Client: What is the starting design, and how does it sit on the target?

The target is a DUF1997 domain-containing protein from Cyanophyceae: MVRFTACQAVTISVPEQPLPIETYLSEPQRLVTALVDKTQVEVLGPNLFRLKIRPLKFVGLTIQPVCDIEIWLEEQTVRLRSNQCHIEGYESFNQKFSMDMQGYLVSQSTSTGKKLRGQANLRVSVDLPSVATLMPRPILVRTGNGLLNSILITLKQRLMRQLITDYCNWATADVTSQSPGSPKHSFS

The starting design is a 68-residue minibinder: MSEKEILKKLRKLLKKIKKLLKGDPEEEKLGKEMEEAAEKLDDKKEALEKVEVALEAVKQFKKNKKNQ

Predicted structure:
């Protein structure tokens, strides 16, 4: 049994817009669409999404993780957790594979304006195949942690760029309507 | 593959691993430990297969370190 972990945190200044970031954050499907390529997402329900990550190389193996992610709003905090995860194409790998992902995203008013704060933690436990047993544990652990960290860094970069851009576009498009209760934004 | 060919390839791959880990004393120690563990295996075909996997993991390890 080998365990890998990664954690990434972010703080982003929120541009002033006619509509509050909190209203934007209340739509989980919009958040997923801003952070993940649409071709990699299957909507299973209003708060449940299946992510098919592009094939990854780890210790000479090509793996494709498929993860069900739950996202919901709890007291103005967007929370995320993994529901289940498996590896496609390596059934023996799945017998001793587990993944746990947890995260949050929340707005915070400060003296200099609003900020978005978030954190994500990713933990993986797996028994590696016998061909990987010669690798020294420190190199194996750091290689696995590095892979998980690169995944979280990619999400962080998308949060800082794509989500903020989408928020700004959403906020200005809605203001031009001036029709309260009109459905101007939809997931697709 | 003959046993002599296996041993030649095993030595070549171990040299590649040690070269990739050169420069950091802690990493060089890990490379030496890996070499010693491979030499202790009685089955040299098994050792070769495991060292091939180790080489790919070391390459990933170094790539991830550059991206830090």
């Amino acid at each position: 049994m080998v365990r890998f972990t990664a954690c990434q945190a972010v703080t982003i200044s929120v541009p002033e817009q006619p509509l509050p970031i909190e209203t934007y954050l209340s739509e989980p499907q919009r958040l997923v669409t801003a952070l993940v390529d649409k071709t990699q997402v299957e909507v299973l329900g209003p708060n449940l999404f299946r992510l098919k990550i592009r094939p990854l190389k780890f210790v000479g193996l090509t793996i494709q993780p498929v993860c069900d992610i739950e996202i919901w709003l709890e007291e103005q905090t967007v929370r995320l957790r993994s529901n289940q995860c498996h590896i496609e194409g390596y059934e023996s790998f799945n017998q001793k594979f587990s993944m746990d992902m947890q995260g949050y995203l929340v707005s915070q008013s400060t003296s200099t304006g609003k900020k978005l704060r978030g954190q994500a933690n990713l933990r993986v436990s797996v028994d590696l195949p016998s061909v990987a047993t010669l690798m020294p544990r420190p190199i194996l652990v750091r290689t696995g942690n590095g892979l998980l960290n690169s995944i979280l860094i990619t999400l962080k970069q998308r949060l800082m760029r794509q989500l903020i851009t989408d928020y700004c576009n959403w906020a200005t498009a809605d203001v031009t309507s001036q029709s309260p209760g009109s459905p101007k934004h939809s997931f697709s | 593959m003959s046993e002599k060919e296996i041993l030649k390839k095993l030595r070549k791959l171990l040299k590649k691993i040690k070269k990739l880990l050169k420069g950091d004393p802690e990493e060089e120690k890990l490379g030496k430990e890996m070499e010693e563990a491979a030499e202790k295996l009685d089955d040299k075909k098994e050792a070769l297969e495991k060292v091939e996997v180790a080489l790919e993991a070391v390459k990933q390890f170094k790539k991830n370190k550059k991206n830090q």

Consultant: It is helical, and the model finds no convincing place for it on the target. Every structure and outcome here reflects a prediction of the interface, with no laboratory measurement behind it.

Client: The first step changes the binder's Gln68 to Arg, at the tip of its tail. With no settled pose, Gln68 has no known partner.

Consultant: Predicted affinity stays about level. The binder still has no clear position, so an extra charge on the tail seems too little to anchor it. Gln68 stays.

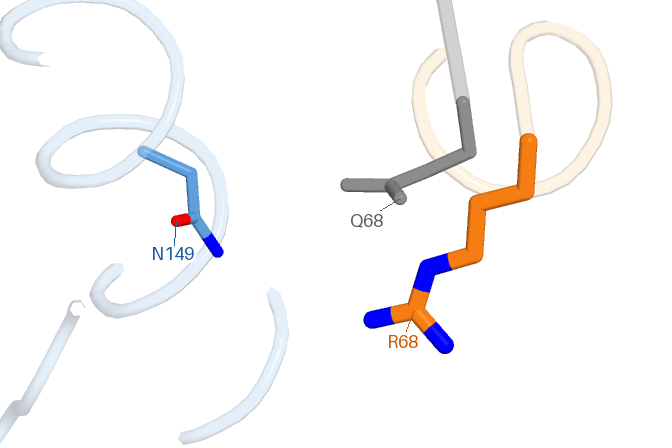
The Gln68 to Arg edit near target Asn149, with the old side chain gray, the new one orange and the target's residues blue. Throughout, dashed lines are the polar contacts of just the one model drawn; the discussion ignores those that don't recur across predictions.

Client: What about Ala38 to Leu, in the binder's second helix, also without an established contact?

Consultant: That is computed to be unfavorable. The pose remains uncertain, so there are no contacts to explain why, and the edit is dropped.

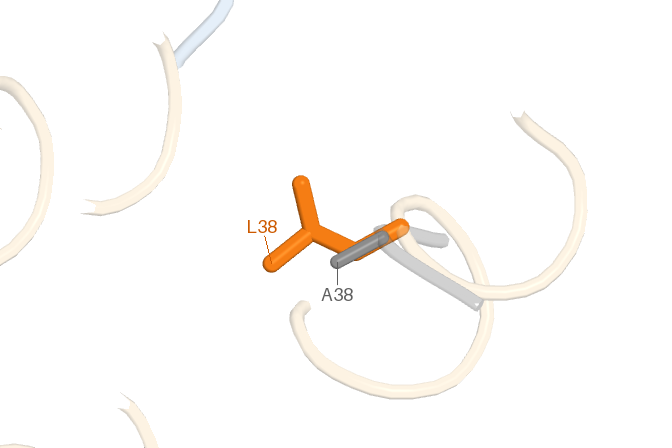
The Ala38 to Leu edit, with the old binder laid onto the new pose and no target residue close enough to draw.

Client: And Asn64 to Phe, in the third helix, where the asparagine has no defined partner?

Consultant: Predicted affinity increases greatly, and a well-defined pose emerges. Phe64 rests against Thr143, Gly146 and Leu147 on a target helix. Glycine has no side chain, so it probably leaves a shallow hollow that a nonpolar ring covers better than a small polar amide. This design becomes the current lead.

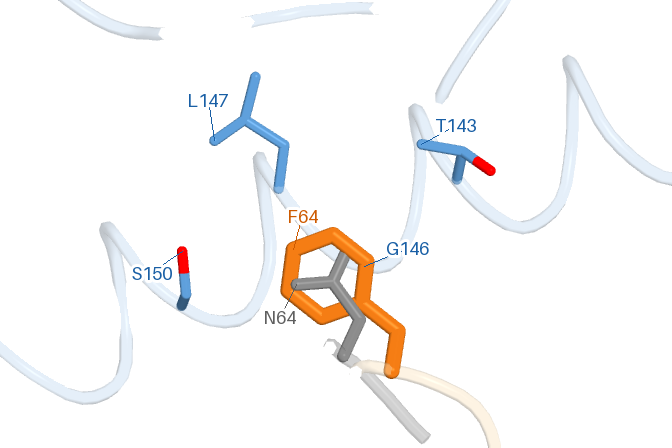
The Asn64 to Phe edit, with target Thr143, Gly146, Leu147 and Ser150.

Client: Suppose we then change Phe64 to Leu, replacing the ring that lies on those residues.

Consultant: Predicted binding hardly moves. Leucine keeps target Thr143 and Gly146 but no longer reaches Leu147. That suggests nonpolar bulk matters more here than aromaticity. The current lead keeps Phe64.

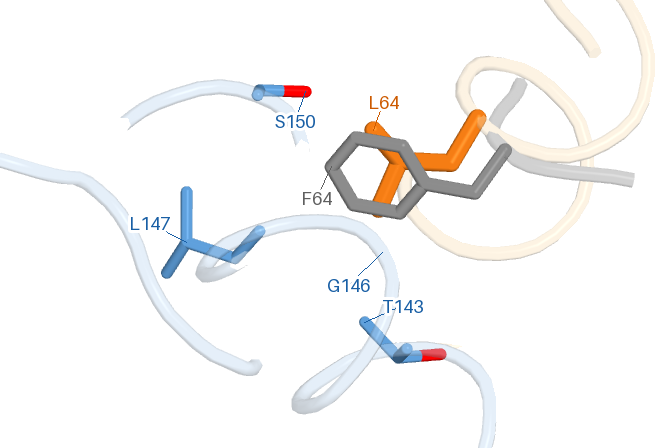
The Phe64 to Leu edit, with target Thr143, Gly146, Leu147 and Ser150.

Client: In the first helix, binder Leu21 leans on target Ile139. How does Leu21 to Met fare?

Consultant: It is computed to be roughly neutral. Methionine meets Ile139 too, though binder Met34 loses touch with target Leu134. Either greasy side chain apparently serves, and Leu21 stays.

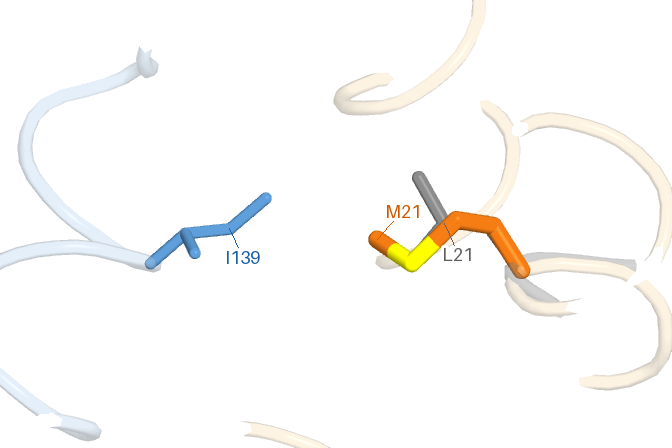
The Leu21 to Met edit, with target Ile139.

Client: Binder Phe61, in the third helix, lies against target Ile139 and Arg142. What does Phe61 to Trp do?

Consultant: It is predicted to weaken binding. Tryptophan keeps Arg142 but trades Ile139 for Thr143, while the backbone of binder Ala57 gains a hydrogen bond to Thr143. The wider ring may fit poorly beside Ile139, giving up nonpolar packing that the new bond cannot repay. Phe61 is retained.

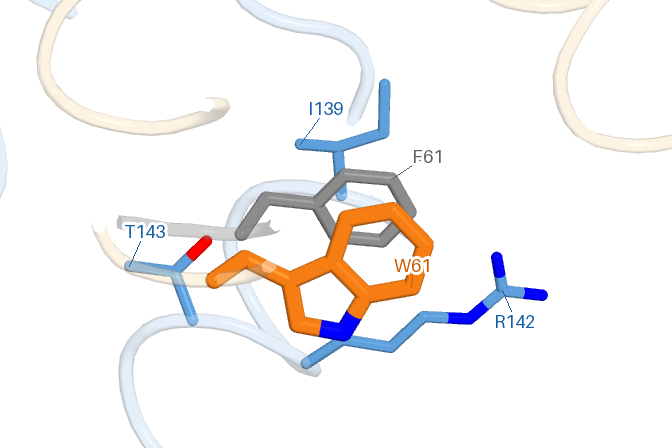
The Phe61 to Trp edit, with target Ile139, Arg142 and Thr143.

Client: Next door, binder Gln60 hydrogen-bonds to the backbone of target Lys57 and Val59 and touches Thr143. What about Gln60 to Asn?

Consultant: The design is less likely to bind, by the model. Asparagine loses those hydrogen bonds and only grazes Thr143. Binder Leu21, Met34 and Glu56 also lose their contacts with target Ile139, Leu134 and Gly60, respectively. The amide is the same but one carbon shorter in reach, probably too short for the target backbone. Gln60 stays.

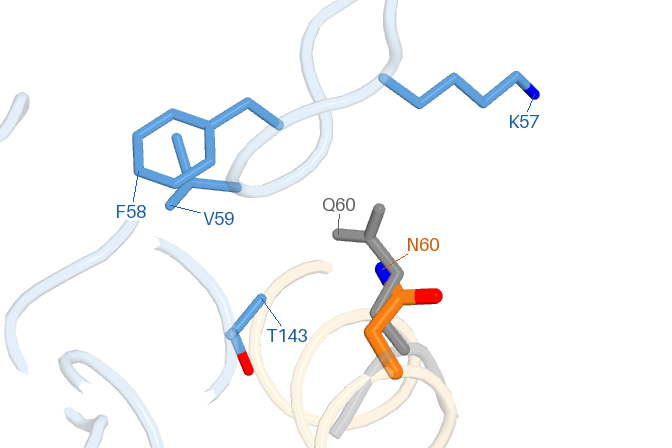
The Gln60 to Asn edit, with target Lys57, Phe58, Val59 and Thr143.

Client: Binder Ala54, on the same helix, just brushes target Met135. What happens with Ala54 to Trp?

Consultant: Predicted affinity decreases sharply, and the binder no longer has a reliable pose. The likely reason is crowding: a light contact need not mean there is room for so large a side chain. The edit is discarded.

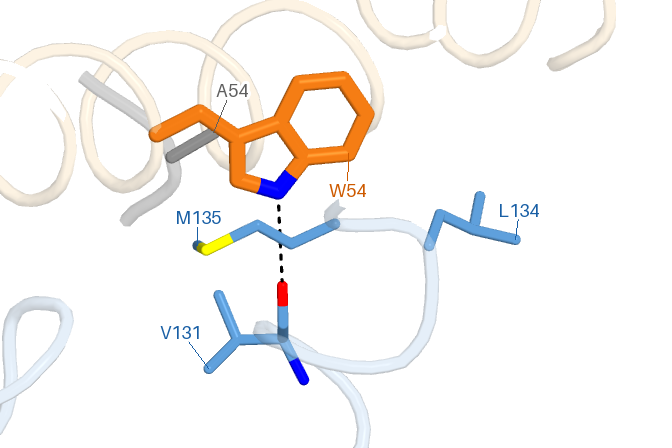
The Ala54 to Trp edit, with target Val131, Leu134 and Met135.

Client: One turn along, binder Ala57 sits against target Val59 and Met135. And Ala57 to Thr?

Consultant: This is predicted to boost binding greatly. Thr57 keeps Met135 and contacts Thr143 in place of Val59. Binder Leu41 now meets target Leu134, Glu49 meets Val131, and Val53 shifts from Ala132 to Gly60. Binder Glu56 leaves target Gly60, and Gln60 loses its hydrogen bond to Val59.

A small branched side chain plausibly fills spare space and reseats the helix, though with so many shifts no single contact can take the credit. The current lead now carries Thr57 and Phe64.

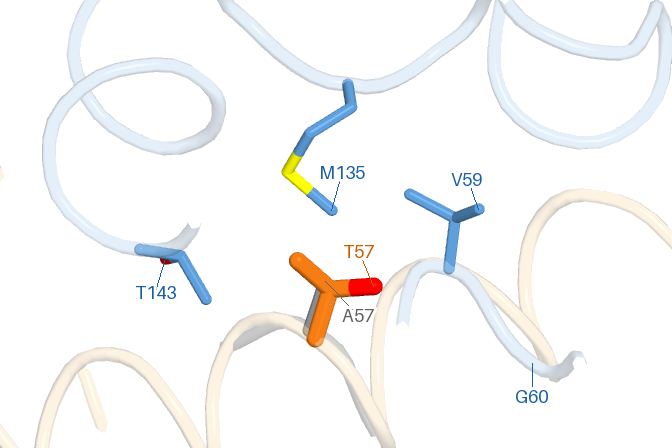
The Ala57 to Thr edit, with target Val59, Gly60, Met135 and Thr143.

Client: Early in that helix, binder Lys50 lies along target Val131 and Leu134 and hydrogen-bonds to Thr133. How about Lys50 to Arg?

Consultant: The swap is predicted to diminish binding. Arginine keeps the same partners and the same charge, so the contacts leave the decline unexplained. Lys50 remains.

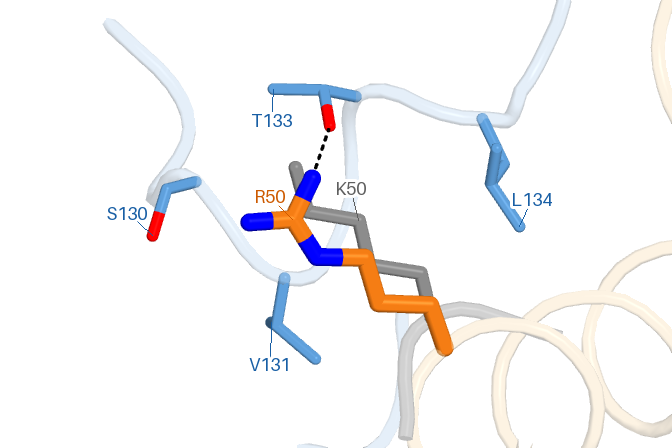
The Lys50 to Arg edit, with target Ser130, Val131, Thr133 and Leu134.

Client: Binder Val58, also in the third helix, touches target Met135. What of Val58 to Ser?

Consultant: Predicted affinity is much the same. Serine scarcely reaches Met135 and binder Leu41 loses target Leu134, while binder Gln68 gains a hydrogen bond to Arg142. The valine contact may be minor, or the changes may offset each other. Val58 stays.

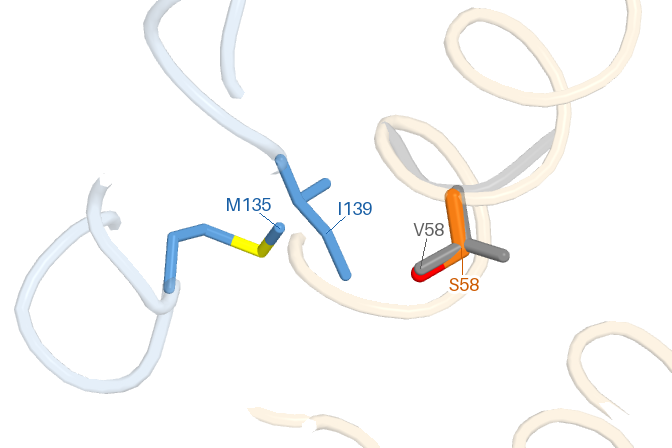
The Val58 to Ser edit, with target Met135 and Ile139.

Client: Back at the binder's ring on target Ile139 and Arg142, what does Phe61 to Tyr give?

Consultant: It is about as likely to bind, by the model. Tyrosine holds both partners; binder Val58 picks up Ile139, and Glu49 loses Val131. Set beside tryptophan, this suggests the site suits a single six-membered ring, with or without a hydroxyl. The current lead is unchanged.

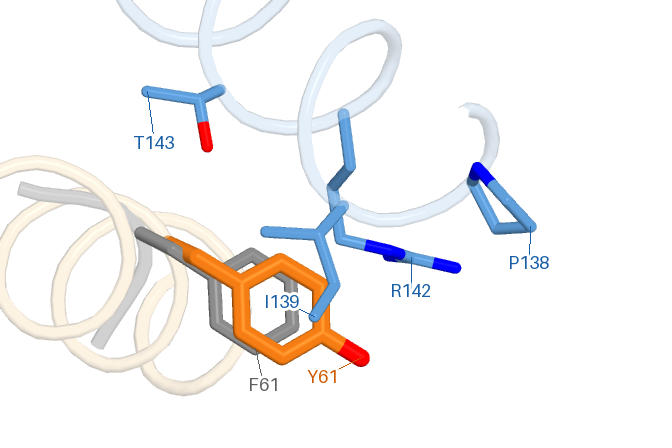
The Phe61 to Tyr edit, with target Pro138, Ile139, Arg142 and Thr143.

Client: Binder Val51, in the third helix, only skims target Leu134. How does Val51 to Thr do?

Consultant: No real change in binding is predicted. The similarly shaped threonine skims Leu134 too, so polarity probably matters little here. A salt bridge appears between binder Glu27 and target Arg142 without evident benefit, and Val51 is kept.

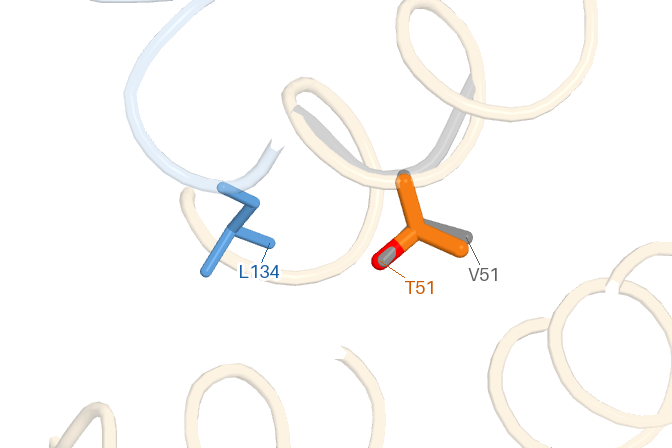
The Val51 to Thr edit, with target Leu134.

Client: In the current lead, the tail's Gln68 has no lasting target contact. What about Gln68 to Trp?

Consultant: That is computed to make little difference. Tryptophan does settle against target Arg142, but pinning down a loose tail may cost as much as the contact provides. It is not carried forward.

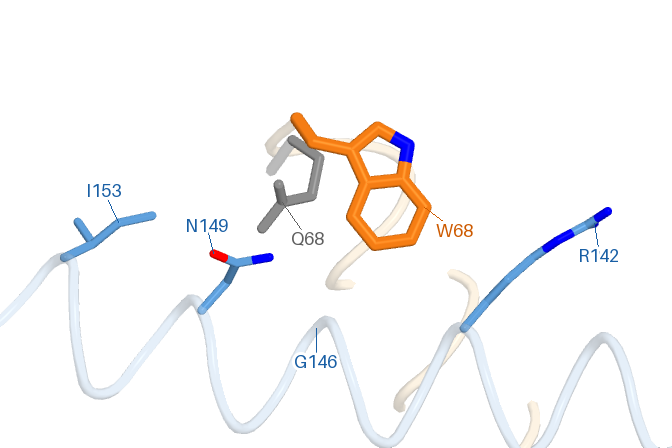
The Gln68 to Trp edit, with target Arg142, Gly146, Asn149 and Ile153.

Client: And Lys62 to Met, where the binder's third helix makes no regular contact with the target?

Consultant: Predicted binding holds steady. Methionine finds no partner either, presumably because this position faces away, and binder Leu41 slips off target Leu134. Lys62 stays.

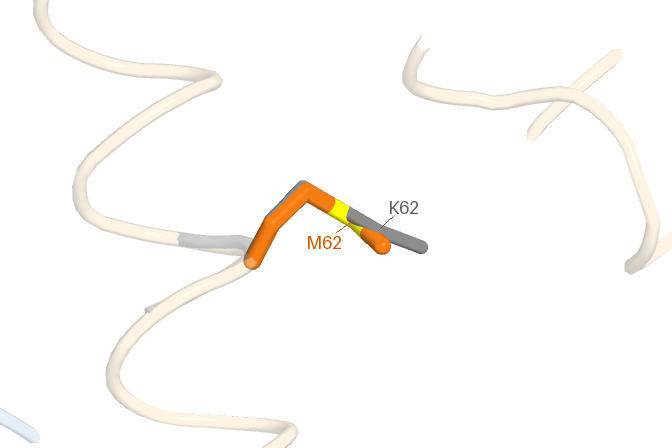
The Lys62 to Met edit, with no target residue close enough to draw.

Client: Binder Leu7, in the first helix, also stays clear of the target. What does Leu7 to Tyr do?

Consultant: It leaves predicted affinity about where it was. Tyrosine likewise makes no stable contact, so it seems to have nothing to add. Leu7 is retained.

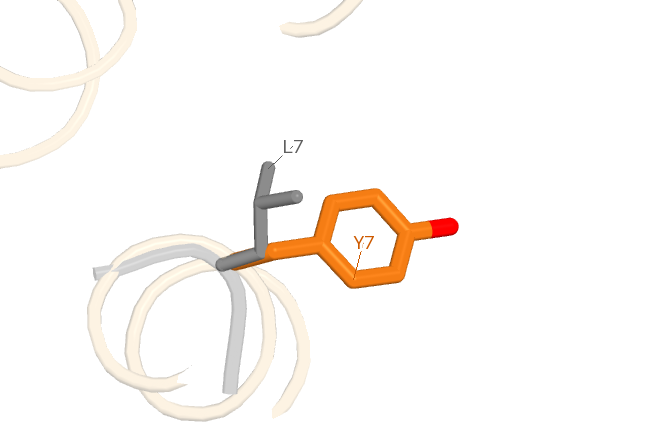
The Leu7 to Tyr edit, with no target residue close enough to draw.

Client: Which design is best overall?

Consultant: The one combining Asn64 to Phe and Ala57 to Thr. It has a well-defined modelled interface and is predicted to bind far better than the start.

Its sequence is: MSEKEILKKLRKLLKKIKKLLKGDPEEEKLGKEMEEAAEKLDDKKEALEKVEVALETVKQFKKFKKNQ

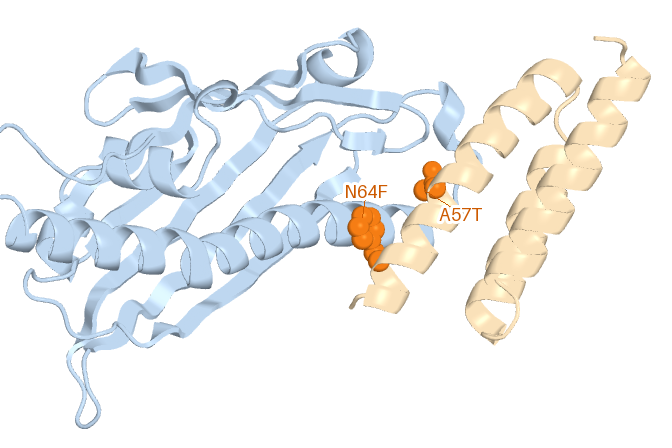
The whole final complex, with the target pale blue, the binder pale orange and the side chains that differ from the start as orange spheres.

Client: So what does this target want from a binder?

Consultant: The predictions favor a helix laid along a largely nonpolar surface, formed by target residues from Val131 to Leu147 and the loop at Val59 and Gly60. On the binder, they favor a sizeable hydrophobic residue at 64, Phe or Leu, over target Thr143 and Gly146, and a compact threonine at 57 between Met135 and Thr143. They also favor Phe or Tyr at 61 against Ile139 and Arg142, a glutamine at 60 long enough to reach the backbone of target Lys57, and lysine at 50 beside Thr133.

Binder position 21 takes Leu or Met against target Ile139. Binder Leu30, Met34, Leu41, Glu49 and Val53 complete the modelled interface, though no step edits them.

The predictions argue against tryptophan at binder position 54 above all, and also against tryptophan at 61, asparagine at 60 and arginine at 50. Leucine at 38 is disfavored too, though only assessed before the binder had a pose. The edits tried at 7, 51, 58, 62 and 68 offer no predicted gain, even when they add a contact.